Reshaping a nanobody against a Hymenobacter DUF695 protein

The target, a DUF695 domain-containing protein from Hymenobacter: MKYICKLFLLLLLPLSSCFWGSEFEEKHITGKYYTSGYEHWQQPMSAVYLYFKETDDEVSEALIPEMLEAVGANERNIVLKGFGENHYYIARIVSDADRNTARKNILGPLDKSTFYQKLRQMNGDTALCFTHHYQML

The starting binder, a 119-residue nanobody: QVKLEESGGGLVQAGRSLRLSCAASEHTSSLNAMGWFRQAPGKERESVAVIVVVSDYTSYADSVKGRFTISRDNAKKTLYLQMNSLKPEDTAVYYCAALTHPGRPILSWGQGTQVTVSS

Predicted complex (target, then binder):
Amino acid sequence: MKYICKLFLLLLLPLSSCFWGSEFEEKHITGKYYTSGYEHWQQPMSAVYLYFKETDDEVSEALIPEMLEAVGANERNIVLKGFGENHYYIARIVSDADRNTARKNILGPLDKSTFYQKLRQMNGDTALCFTHHYQML
Amino acid sequence: QVKLEESGGGLVQAGRSLRLSCAASEHTSSLNAMGWFRQAPGKERESVAVIVVVSDYTSYADSVKGRFTISRDNAKKTLYLQMNSLKPEDTAVYYCAALTHPGRPILSWGQGTQVTVSS
Repeated sequence: MKYICKLFLLLLLPLSSCFWGSEFEEKHITGKYYTSGYEHWQQPMSAVYLYFKETDDEVSEALIPEMLEAVGANERNIVLKGFGENHYYIARIVSDADRNTARKNILGPLDKSTFYQKLRQMNGDTALCFTHHYQML
Repeated sequence: QVKLEESGGGLVQAGRSLRLSCAASEHTSSLNAMGWFRQAPGKERESVAVIVVVSDYTSYADSVKGRFTISRDNAKKTLYLQMNSLKPEDTAVYYCAALTHPGRPILSWGQGTQVTVSS
């Protein structure tokens, strides 16, 4: 059989206009904390938000209402940066908690100087830095 | 899914100004982010200007900083791009994009408007 028939089957699949070389992906951080956004070939993810999932198939609002520029984590905290100079957050990692408890354990938005001051006070000895970087759209 | 429709493109002489509009099917305050992208022939689509709605933070491509201004009018459900001091290298199809809320964000695109800058 000709490969034209296989090409027609691929072309007949309903693809949304948002599939211009990217796929929506979820990435686990720790516990119930996830990021999600659009994966791109050889480019940073875009439209990245932080989520807290109480169940595996839950659809919920982002844990903070900000699109993320950068994320880092260690065993105690997640650091988050929104776009702009003064959009920093520190999320203390909670275990066996609901989404409301997770949200209440997020400090921010902070300016840059306050963020690093608070991070030193809260983390002490841990080199916690932004390890993942994202683009806007 | 939000529907987006661009308008205001056309042929304009270098050094002149043009204002693009993007009509959205919902108020801009209900969106997470909006932006303008452009694609010139033979090039990849590139970001021109983006606004994050919650903070009104704006970001511009280096090539347009100081010349282009993104803005929004929530009551009119419209995103704007004011383009001043246009150059031939600004010639492209300009696209409006929006990131919807809540839950799983969905990136939506308009169909584009042609901007042609003659020297």

The target site combines aromatic strand residues (Phe24, Tyr38, Tyr49, Tyr51) with loop residues including Trp20, Ala47, Glu66, Met67, Phe83, His87, Met136 and Leu137. Initially, the binder's CDR3 covers the strand aromatics, while CDR2 lies against Phe83 and Met136. Numbering is sequential along each chain, not by an antibody scheme. All structures and binding changes here are computed, not measured. Each step is compared with the baseline, the best design so far.

Predicted affinity for the R104I, P105L variant goes down sharply. In the binder's CDR3, Arg104 rests on target Phe24, while Pro105 contacts Phe24 and Tyr49 and hydrogen-bonds through its backbone to Tyr38. The variant has no reliable pose, perhaps because the loop needs proline's stiffness.

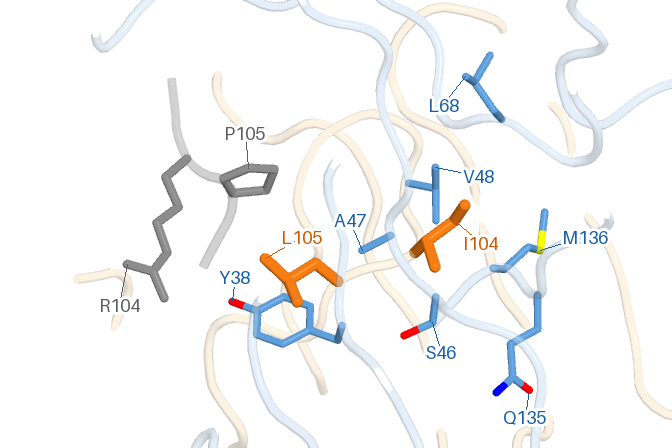
R104I and P105L overlaid on the baseline pose near target Tyr38 and Ala47, with old side chains gray, new ones orange and target residues blue. Throughout, dashed lines are the polar contacts of just the one model drawn; a bond that most other predictions lack is treated as absent in the text.

Introducing L107N should lower binding, by the prediction. The CDR3 leucine lies against target Tyr38, and with asparagine the complex cannot be placed with confidence. A polar amide is probably a poor substitute for that greasy contact.

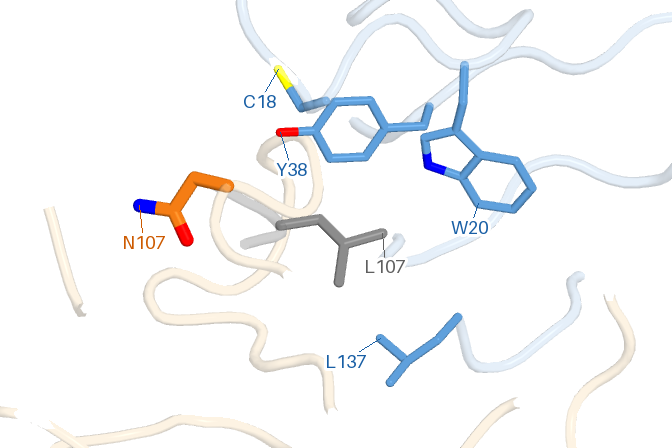
L107N overlaid on the baseline pose near target Trp20, Tyr38 and Leu137.

For V52N with H101V, the predicted outcome is a large gain of affinity. CDR2 position 52 keeps its contact with target Met136, although binder Ser59 loses its own. In CDR3, His101 only grazes target Glu61, whereas valine settles on the Tyr49 ring. That nonpolar contact is a plausible cause, but the two replacements are not separated. Both enter the baseline.

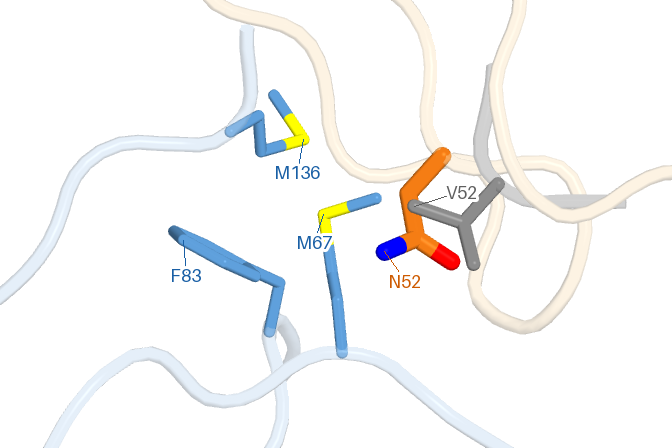
V52N beside target Met67, Phe83 and Met136.

With P102R introduced, modelled affinity rises. The CDR3 proline sits against target Glu61, while arginine only brushes it, and binder Pro105 gains target Ala47. Charge attraction or a more relaxed loop might help, though no salt bridge is evident. Arg102 is carried forward.

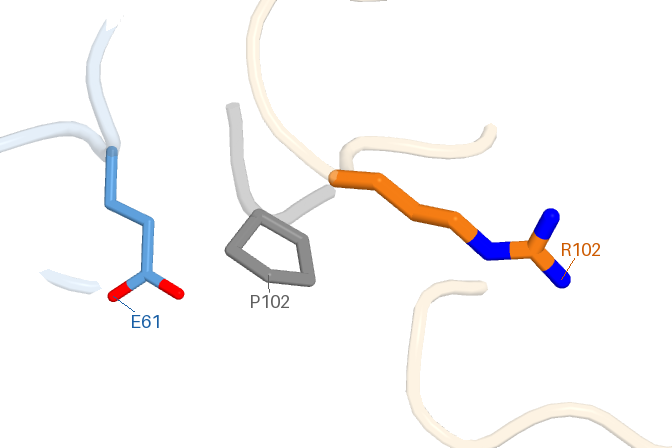
P102R beside target Glu61.

L99I with V101P is expected to weaken binding greatly. In CDR3, isoleucine keeps leucine's contacts with target Ala47 and Leu137, but Pro101 leaves Tyr49. Binder Ala33 and Asn52 also lose contacts, and Pro105 trades Ala47 for Tyr51. Proline may be bending the loop away from a useful contact.

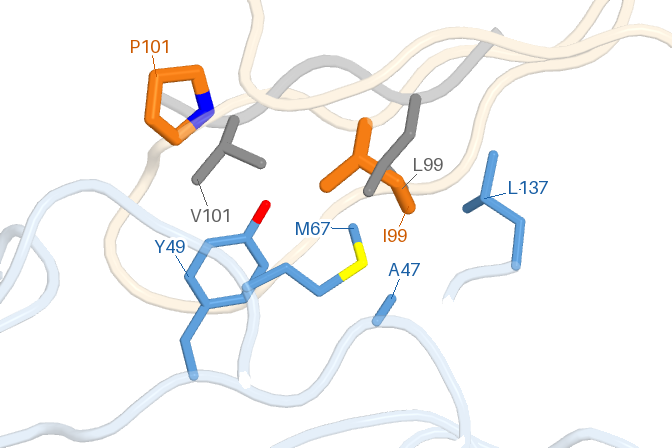
L99I and V101P among target Ala47, Tyr49, Met67 and Leu137.

Predicted affinity drops steeply for Y57V, R104M and P105I together. The CDR2 tyrosine spans target Phe83, Gly84 and Met136, a reach valine is unlikely to match, and the CDR3 pair that meets Phe24 changes too. No dependable pose emerges, so I cannot apportion the loss.

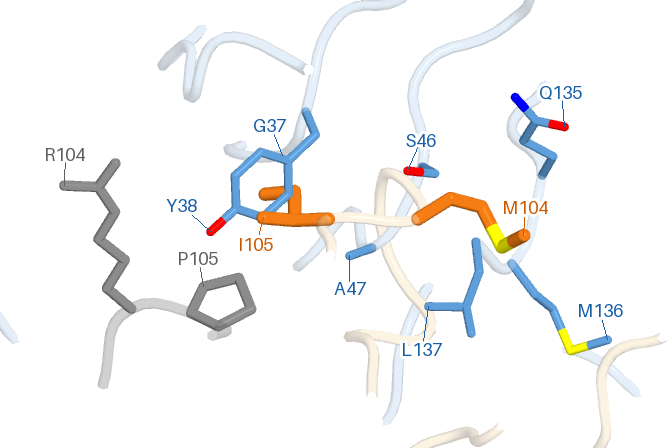
P105I and R104M overlaid on the baseline pose near target Tyr38 and Ala47.

Introducing A33D and R104Y lowers computed binding considerably. Ala33 in CDR1 touches target Leu137, an awkward neighbor for a carboxylate, while tyrosine removes the flexible, charged side chain lying on Phe24. Either could be responsible, and the pose is too uncertain to tell.

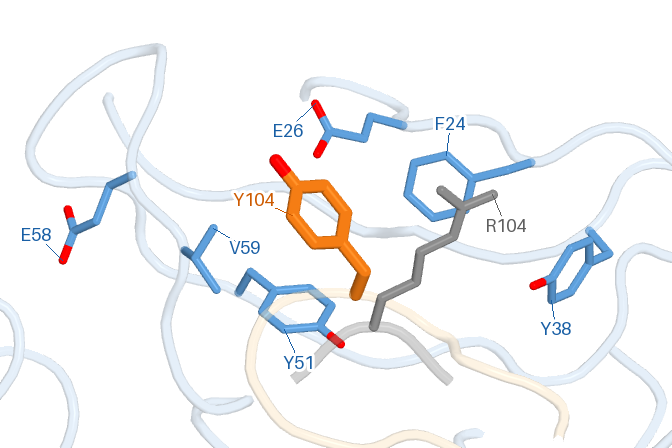
R104Y near target Phe24, Glu26, Tyr38 and Tyr51.

For Y57W with L99S, the prediction is a large loss of affinity. Tryptophan keeps all of tyrosine's target partners, but serine only skims Ala47 and Leu137, which leucine contacts firmly. Binder Val50 and Leu107 also lose Leu137. I suspect an underfilled hydrophobic patch, though tryptophan may contribute.

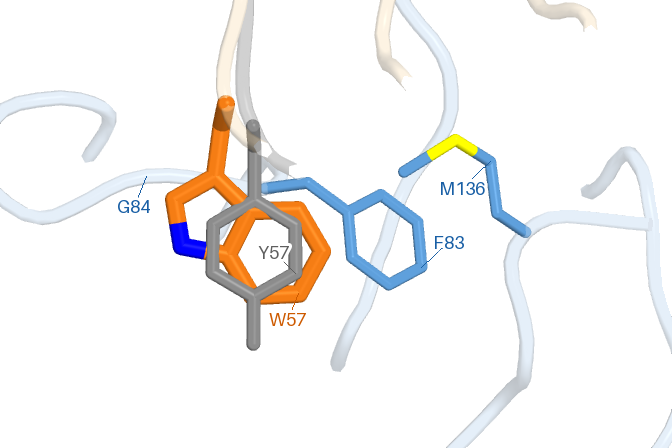
Y57W against target Phe83, Gly84 and Met136.

With N32G, V50I and I106T introduced, predicted affinity increases. Glycine gives up CDR1's hydrogen bond to target Tyr49, Ile50 in CDR2 stays on Met136 and Leu137, and CDR3 position 106 remains marginal to Tyr38. Elsewhere, binder Gly103 loses its backbone bond to Tyr51 and Pro105 loses Ala47, but Leu107 and framework Trp109 gain target Trp20. The nanobody may be reseating to trade hydrogen bonds for nonpolar contact. All three join the baseline.

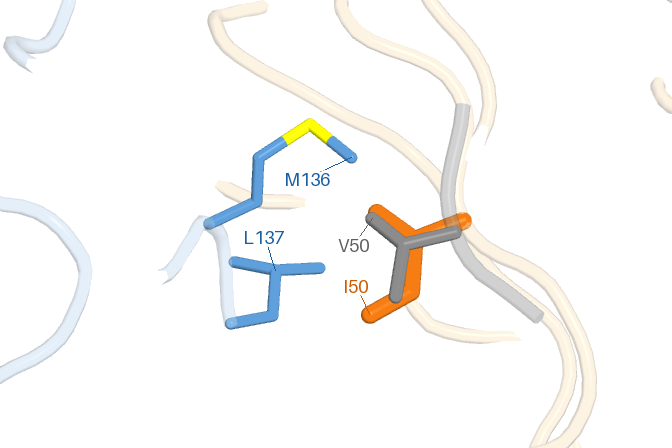
V50I against target Met136 and Leu137.

The combination N52V, D56G and L107I is expected to weaken binding substantially. Val52 actually makes firmer contact than asparagine with target Met67, Phe83 and Met136, and CDR2 position 56 has no stable partner either way. Ile107, however, loses Trp20 and nearly leaves Leu137. That could be the cost, or a consequence of the CDR2 replacements moving the binder.

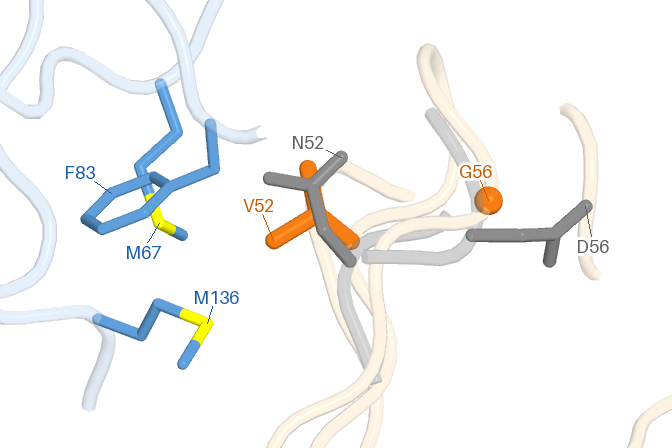
N52V and D56G near target Met67, Phe83 and Met136.

Predicted affinity for the L107Q variant goes far down. Glutamine still meets target Trp20 and adds a hydrogen bond to the Phe19 backbone, but the pose shifts. Binder positions 33, 99 and 107 all lose Leu137, and Trp109 loses Trp20. As with asparagine, an amide seems unable to do leucine's job.

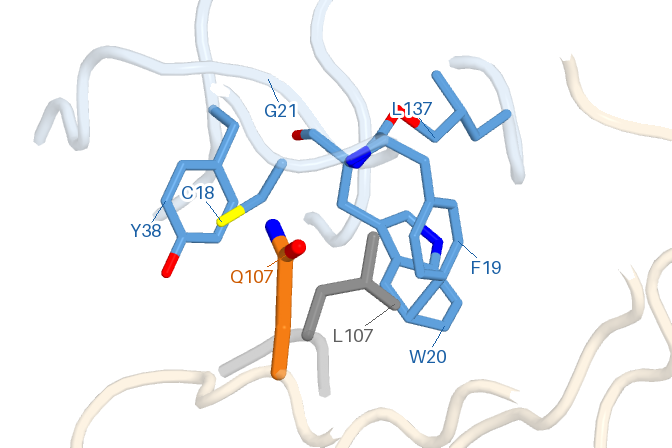
L107Q near target Phe19, Trp20 and Leu137.

Introducing G32E, I50V and S55T strongly lowers modelled binding. Glu32 only grazes target Tyr49, and Val50 keeps both partners. In CDR2, Thr55 stays on His87 but lacks serine's hydrogen bond to the Phe83 backbone. Binder Val54 loses Glu66 and Leu107 loses Trp20 and Leu137, which Gly103's restored bond to Tyr51 apparently cannot offset.

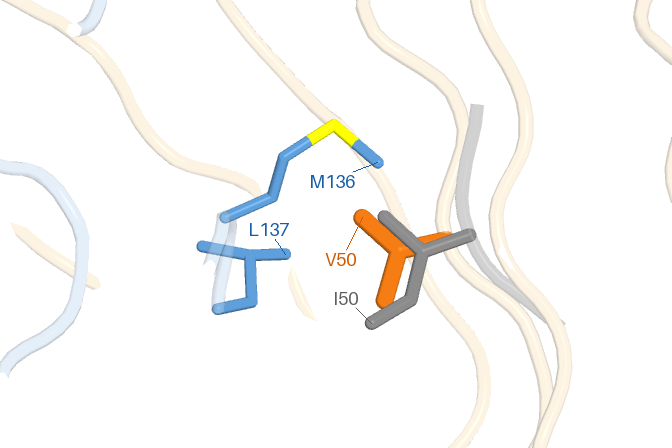
I50V beside target Met136 and Leu137.

For G32F alone, the predicted outcome is a severe loss of affinity. Glycine lies just within reach of target Tyr49 and Met67, and phenylalanine yields no convincing pose. There may be too little room for a ring.

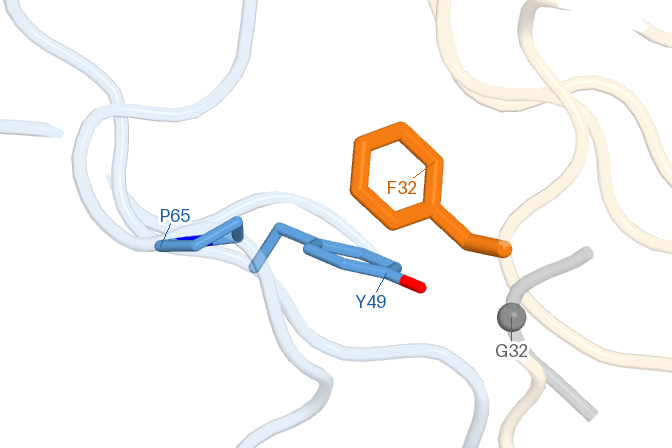
G32F near target Tyr49 and Pro65.

With A33D, I50P and S59D introduced, computed affinity falls a long way. Asp33 exchanges target Leu137 for hydrogen bonds to Tyr49 and the Met67 backbone, Pro50 keeps its partners, and Asp59 stays peripheral to Met136. The binder shifts and CDR2 gains contacts, but Pro105 loses its bond to Tyr38, and Leu107 and Trp109 leave Trp20. The new polar contacts seem poor compensation.

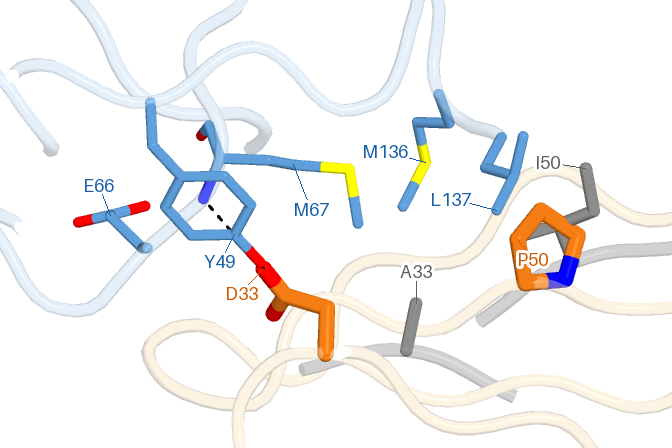
A33D and I50P near target Tyr49, Met67, Met136 and Leu137.

R104M with P105F is expected to weaken binding markedly. Phe105 spreads across more of the target, including Phe24, Tyr38, Tyr49 and Tyr51, but lacks proline's backbone bond to Tyr38, and Met104 finds no lasting partner. Binder Leu107 and Trp109 again lose Trp20, as though the bulky ring props the loop away.

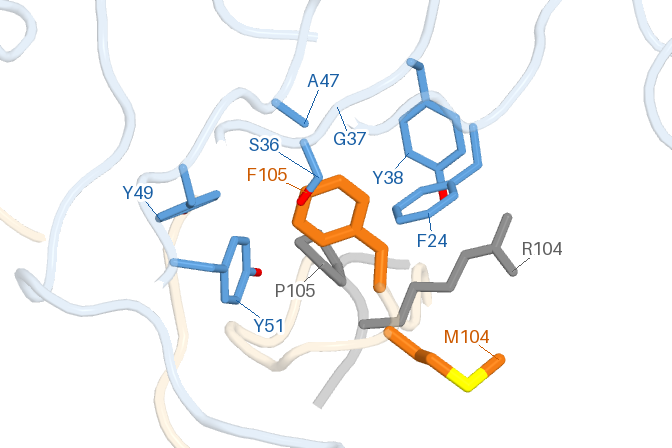
P105F and R104M near target Phe24, Tyr38, Tyr49 and Tyr51.

Predicted affinity for the I50V, L107I variant stays about the same. Val50 holds target Met136 and Leu137, and Ile107 holds Trp20 and Leu137. These conservative replacements therefore seem unlikely to explain, by themselves, the earlier losses that included them. The baseline is unchanged.

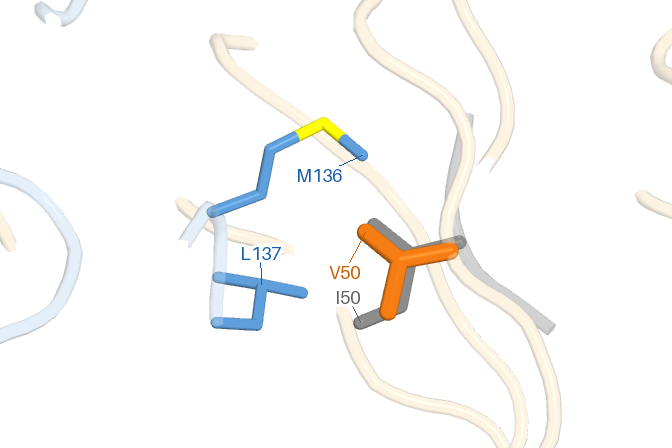
I50V next to target Met136 and Leu137.

The best design overall carries N32G, V50I, V52N, H101V, P102R and I106T. It has a confidently modelled interface and is predicted to bind far better than the start.

Its sequence: QVKLEESGGGLVQAGRSLRLSCAASEHTSSLGAMGWFRQAPGKERESVAIINVVSDYTSYADSVKGRFTISRDNAKKTLYLQMNSLKPEDTAVYYCAALTVRGRPTLSWGQGTQVTVSS

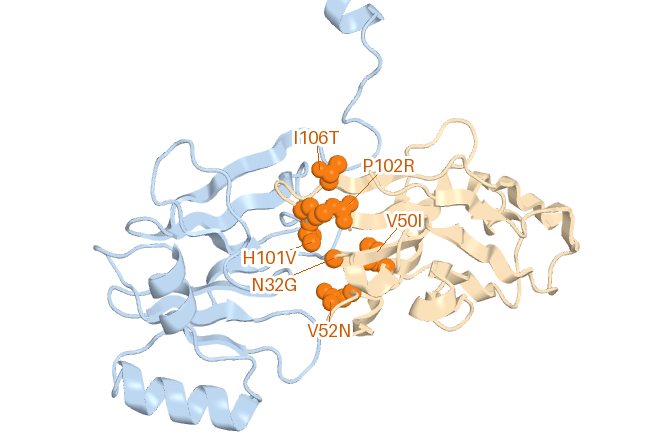
The final complex, with the target pale blue, the binder pale orange and side chains that differ from the start as orange spheres.

Against this target, the predictions favor continuous nonpolar cover of Trp20, Met136 and Leu137. On the binder, that means alanine at 33, isoleucine or valine at 50, leucine at 99 and leucine or isoleucine at 107, backed by framework Phe37 and Trp109. In CDR3, they favor Val101 on target Tyr49, arginine at 102, and the Arg104–Pro105 pair on Phe24, with its backbone bond to Tyr38. In CDR2, the best design keeps Val54 on target Glu66, Ser55 bonded to the Phe83 backbone and aromatic Tyr57 over Phe83 and Met136.

The clearest things to avoid are an amide at binder position 107 and a bulky ring at 32. Aspartate at 33, serine at 99, proline at 101 and replacements at 104 or 105 also look unfavorable, though they appear only in combinations. Extra hydrogen bonds or broader contact do not pay in these predictions when the binder loses its hold on Trp20 and Leu137.